User: How does a nanobody grip a site where greasy side chains lie among charged ones that are costly to bury? The target is a Rap1a immunity protein domain-containing protein from Hyphomicrobiales.

Target: MCAVAPALIGMLASAPAQGRLDDTSDKRSGHGLVRACEAEQAAAASWCAAYLMGIADTLTAFGEGGHKGGLCGAAYQIEDLGETFLTWMRKHPQFLDLDMLAGASLALRERWPCR

Starting nanobody: QVQLQESGGGLVAAGGSLRLSCAASGNTSSINVLGWYRQAPGKERELVASIFVEGLPSYADSVKGRFTISRDNAKNTVYLAMASLKPEDTAVYYCAAIALEPTEDDPDAVETKDYWGQGTQVTVSS

This is the structural model for those sequences.
């Protein structure tokens, strides 16, 4: 049986994949995490939720242990983490050039502060 | 309120070194990130380096390998060690602090506040 092969493969004409693993400056910056979170809002697979959940879990453990630098009272759905981060970054664009942990941690700690 | 005071700037020949210091005072327990920005004449202020109170330093590409940010938590002081200085490093260098502080309207809520020093001039002669 003859297979019908499409002559045009549009997937290869698109922009190169974002966030190559060996290019750390964009990957570690707030720009990189913003792109990952925006991709997930557009239903594309990315790493935003995984990264933010790891930070949120770690900071919650510290906050519940009495450290003011953690999160307290956090009860979130995974989708809430990306939206919290993106909303915060729109208000604080100077964090786009800092390490992604800076904006991520401040966004979460502002949303779920410890007394 | 957080106050920041820079020191250590000056005139240095190309290839030389300087060490900037930034002493923080006031409500320093609210500080989360410390950093250095610079502004050359006619240019926009740009990030040079940042460091979390507990964490990882980050650098602009133009200074990687030449500049080192560090901190002394006991003294509430952040340092910028600058080596292999070039004339294009000439600028006013500003210390900046990012703090989470209680809001005025709701003391159970917090907001992010930025604090800036007055700046210190670094001039690199060719």

Model: It has to match both shape and chemistry across helices and loops. All structures and binding effects here are computed predictions, not laboratory measurements. Numbering is sequential along each chain, with no antibody scheme. Each design is compared with the reference, the best so far.

User: For binding, is L100N with T112D an upgrade or a downgrade?

Model: A predicted downgrade, so the start remains the reference. In the binder's CDR3, L100 rests against target L106 and R109, while T112 meets target W88 and H92. The variant cannot be placed reliably. Greater polarity may spoil that packing, but neither substitution is isolated.

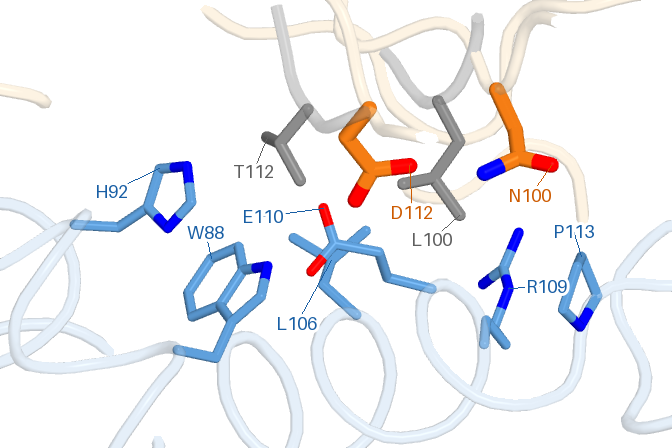
L100N and T112D near target W88, H92, L106 and R109, with old side chains gray, new ones orange and target residues blue. These views use one predicted model apiece and draw its polar contacts as dashes; the text counts only contacts that most of the models share.

User: Does N32Q with L56F damage binding?

Model: It doesn't; predicted binding improves, and this becomes the reference. In CDR1, Q32 preserves the packing on target L106 and hydrogen bond to target R109. In CDR2, L56 only grazes target R28 and D99, whereas F56 lies against target L21. Added hydrophobic contact may help, though either substitution could be responsible.

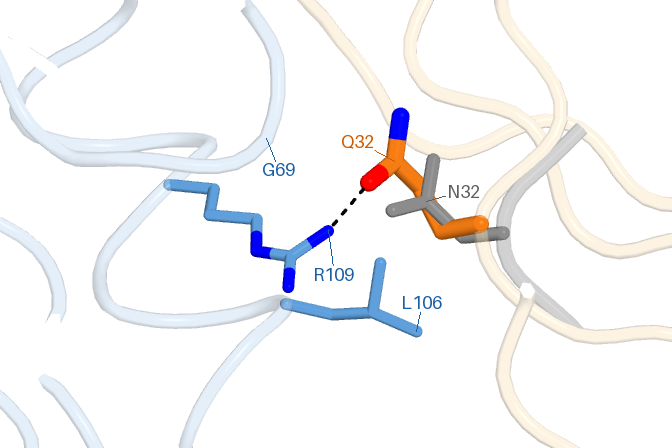
N32Q near target G69, L106 and R109.

User: Is Q32R with S58H a help, a hindrance or neither?

Model: A large predicted hindrance, and both are dropped. No convincing bound arrangement emerges. Binder S58, in CDR2, has only a faint contact with target D99 to lose. Arginine at 32, however, replaces the hydrogen-bond partner of target R109 with a like charge, suggesting repulsion.

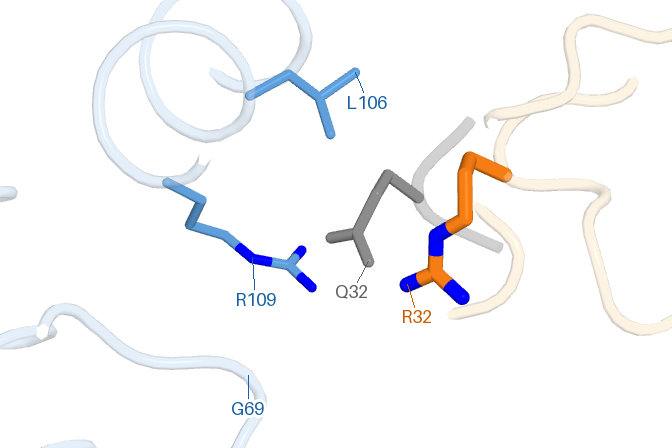
Q32R near target G69, L106 and R109.

User: Does A109K improve affinity?

Model: No, predicted affinity is steady, and the reference stands. Neither side chain at this CDR3 position holds a target contact. Binder I98 loses its packing against target L106, at no evident cost.

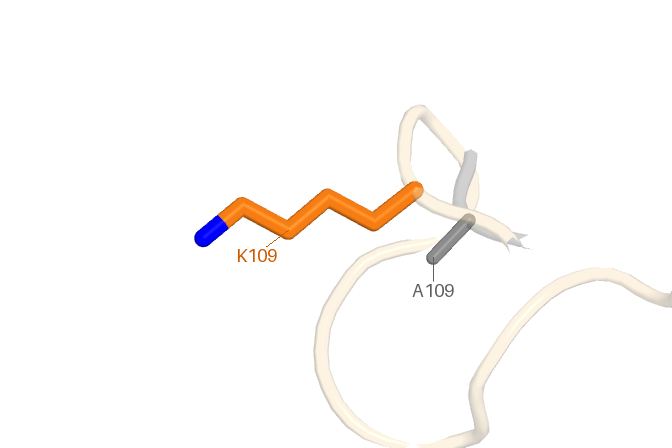
A109K, with no target residue near enough to draw.

User: Would F56S with Y59H be worth keeping?

Model: No, modelled binding declines. Serine gives up the contact with target L21, while CDR2 position 59 makes no lasting contact either way. Binder E54 also loses its salt bridge to target R109, and I98 its contact with target L106. The missing ring at 56 is a plausible but unproven cause.

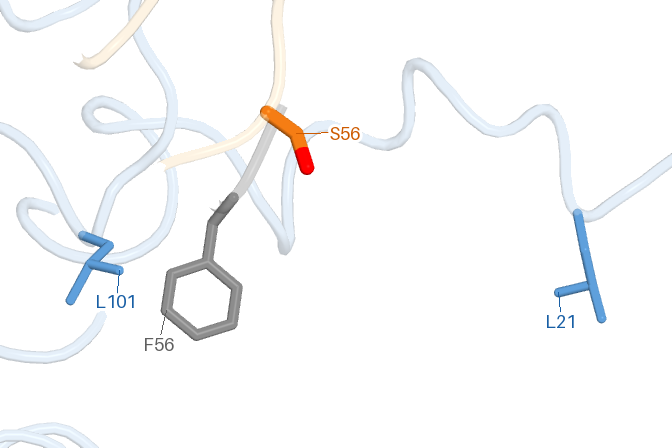
F56S near target L21 and L101.

User: How does L100I with D108T affect the bound state?

Model: It is predicted to be destabilised, so neither is kept. Isoleucine, branching nearer the backbone, retains leucine's contacts with target R109 and E110 but misses target L106. Threonine removes the salt bridge from CDR3's D108 to target R115, and binder T112 loses a hydrogen bond to target W88. Any of these losses could matter.

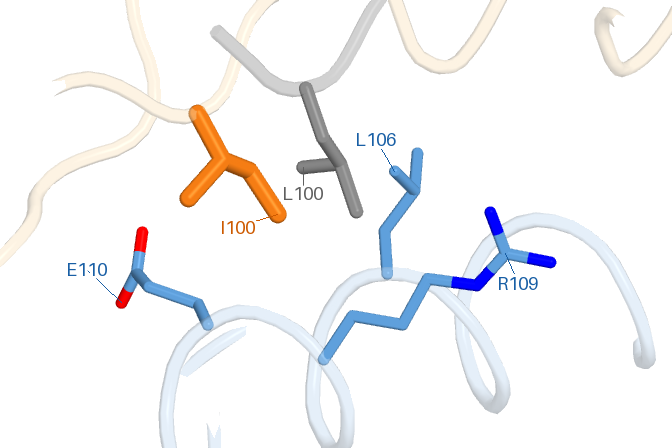
L100I near target L106, R109 and E110.

User: Is V33T with V110G an upgrade or a downgrade?

Model: A large predicted downgrade, so the reference stays. In CDR1, V33 merely brushes target L106, while CDR3's V110 nestles against target E110 and P113. The variant has no dependable placement. Glycine removes a packing side chain and may loosen the loop, though V33T could contribute.

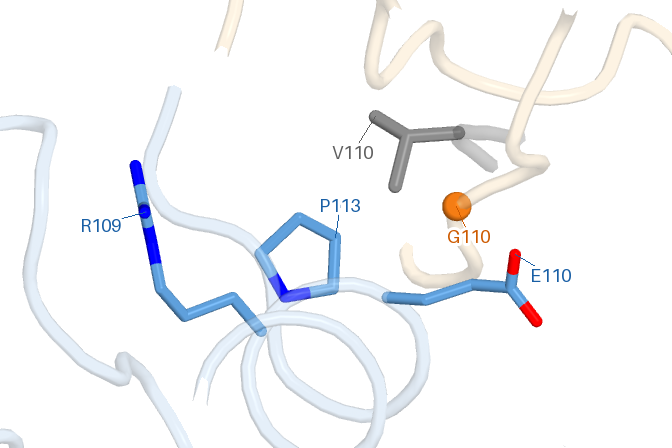
V110G near target R109, E110 and P113.

User: Assess whether P57T damages binding.

Model: It doesn't; computed binding is stable, and the reference is unchanged. This CDR2 proline hardly reaches target L21, and threonine finds no steady partner, so little seems at stake. Binder I98 also slips off target L106.

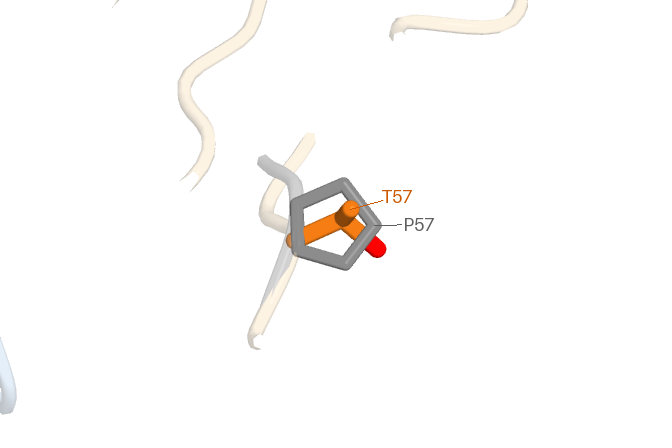
P57T, with no target residue near enough to draw.

User: What is your verdict on P107I: help, hindrance or neither?

Model: Neither, by prediction, so proline stays. A backbone hydrogen bond from this CDR3 position to target R115 disappears, and the binder shifts. Its V33 gains target F95 and L98, and its F52 trades target L101 for L106. Binder Q32 loses its bond to target R109, and I98 leaves target L106. Gains and losses appear to cancel.

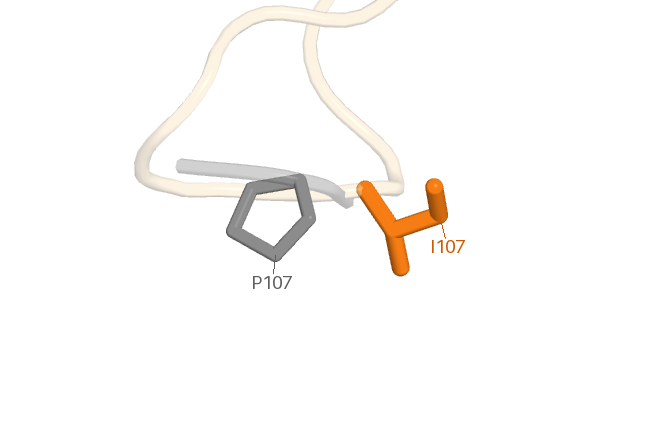
P107I, with the old binder laid onto the new pose.

User: Does S58H alone improve affinity?

Model: No, expected affinity is steady, and serine stays. Histidine goes beyond serine's faint contact, hydrogen-bonding to the backbone of target D97 and pressing against target L98 and D99. Changes elsewhere may offset this: binder D61 nears the like-charged target D26, and binder E54, I98 and T112 lose interactions. The result implicates Q32R in the earlier paired decline.

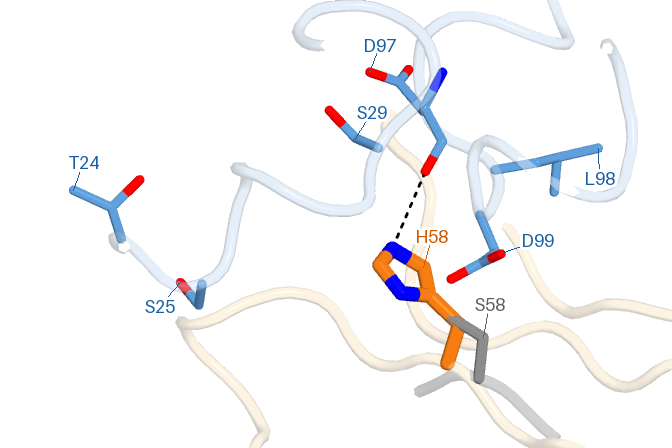
S58H near target D97, L98 and D99.

User: Would D114N be worth adopting?

Model: Not especially; predicted binding barely changes, so the reference holds. Both side chains at this CDR3 position hydrogen-bond to target Q94, suggesting that the charge is dispensable.

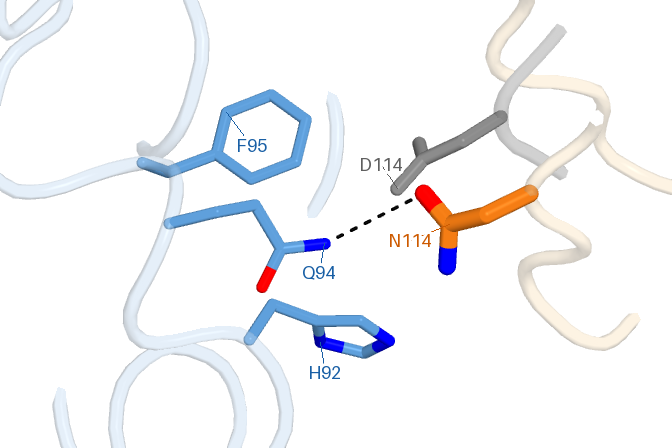
D114N near target H92, Q94 and F95.

User: How would you characterise the impact of L100Y on the bound state?

Model: The modelled complex is destabilised, so leucine stays. Tyrosine hydrogen-bonds to the backbone of target L106 and E110 and still leans on target R109 and E110, but no longer packs against L106. The new bonds apparently cannot replace leucine's nonpolar fit.

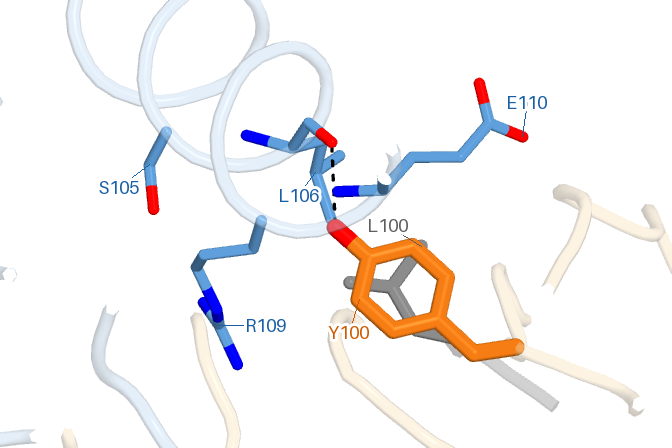
L100Y near target S105, L106, R109 and E110.

User: Is F52W an upgrade or a downgrade?

Model: A predicted downgrade, and it is discarded. In CDR2, F52 covers target L101, A102 and S105. Tryptophan loses A102, while binder E54 and I98 lose their links to target R109 and L106 respectively. The larger ring probably fits this helix less well.

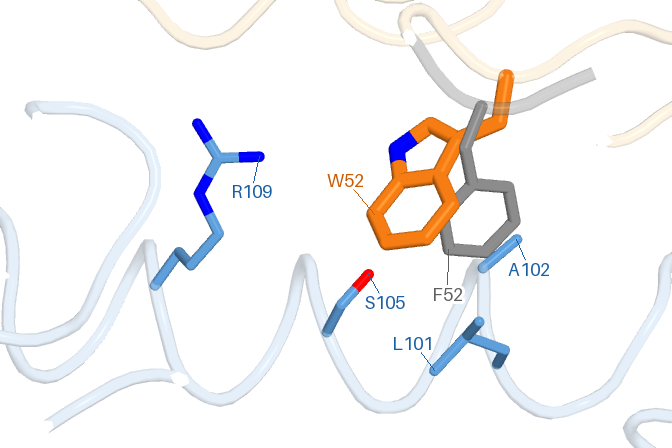
F52W near target L101, A102 and S105.

User: Does E111R damage binding?

Model: It doesn't; predicted binding is stable, and the reference stands. Either side chain at this CDR3 position only skims target E110, which may explain why reversing the charge matters so little.

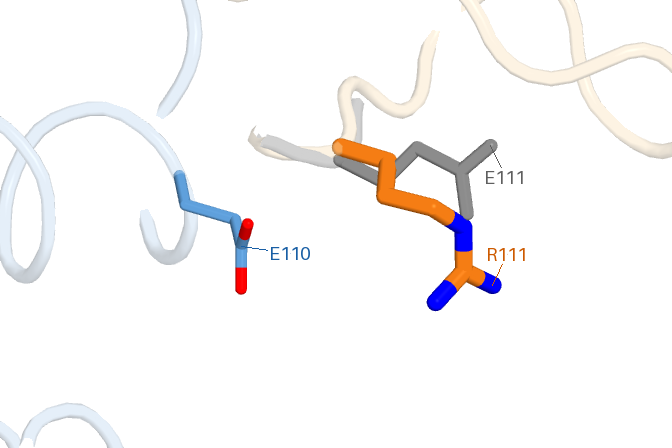
E111R near target E110.

User: Is D114L a help, a hindrance or neither?

Model: A large predicted help, and it becomes the reference. Leucine exchanges the hydrogen bond to target Q94 for packing against target F95. Binder T112 also gains F95, and framework L47 gains target D97, although binder E54 loses its salt bridge. Since removing the charge with D114N changes little, covering the aromatic ring is the likelier benefit.

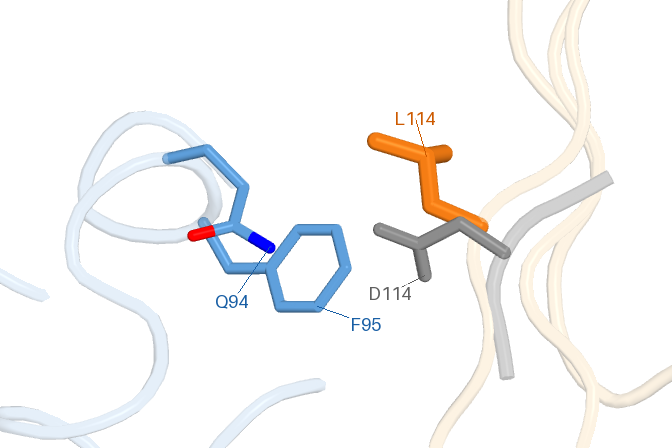
D114L near target Q94 and F95.

User: Which design is best overall?

Model: The one carrying N32Q, L56F and D114L, with a confidently modelled interface and far better predicted binding than the start.

Final nanobody: QVQLQESGGGLVAAGGSLRLSCAASGNTSSIQVLGWYRQAPGKERELVASIFVEGFPSYADSVKGRFTISRDNAKNTVYLAMASLKPEDTAVYYCAAIALEPTEDDPDAVETKLYWGQGTQVTVSS

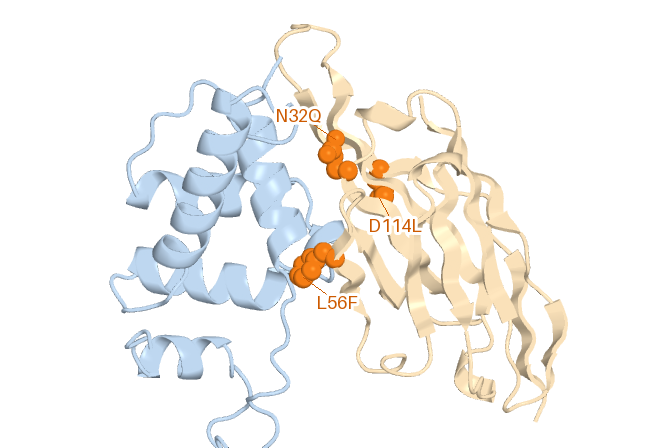
The final complex, with the target pale blue, the binder pale orange, and the N32Q, L56F and D114L side chains as orange spheres.

User: What does this target want from a binder?

Model: The predictions favor well-fitted hydrophobic packing, especially from CDR3: leucine at 114 on target F95, I98 on target F95 and L106, L100 on target L106 and R109, and V110 on target E110 and P113. Binder L47 covers target D97 and L98, and F52 covers target L101 and A102. Binder F56 ends up against target D99 and L101, so its partner is less certain.

They also favor retaining polar partners: binder Q32 for target R109, D108 for target R115, and T112 for target W88 and E110.

They argue against tryptophan at binder position 52, tyrosine at 100 and probably arginine at 32. Less certainly, because the substitutions come in pairs, they discourage shrinking 56 or 110, asparagine or isoleucine at 100, neutralising 108 and charging 112.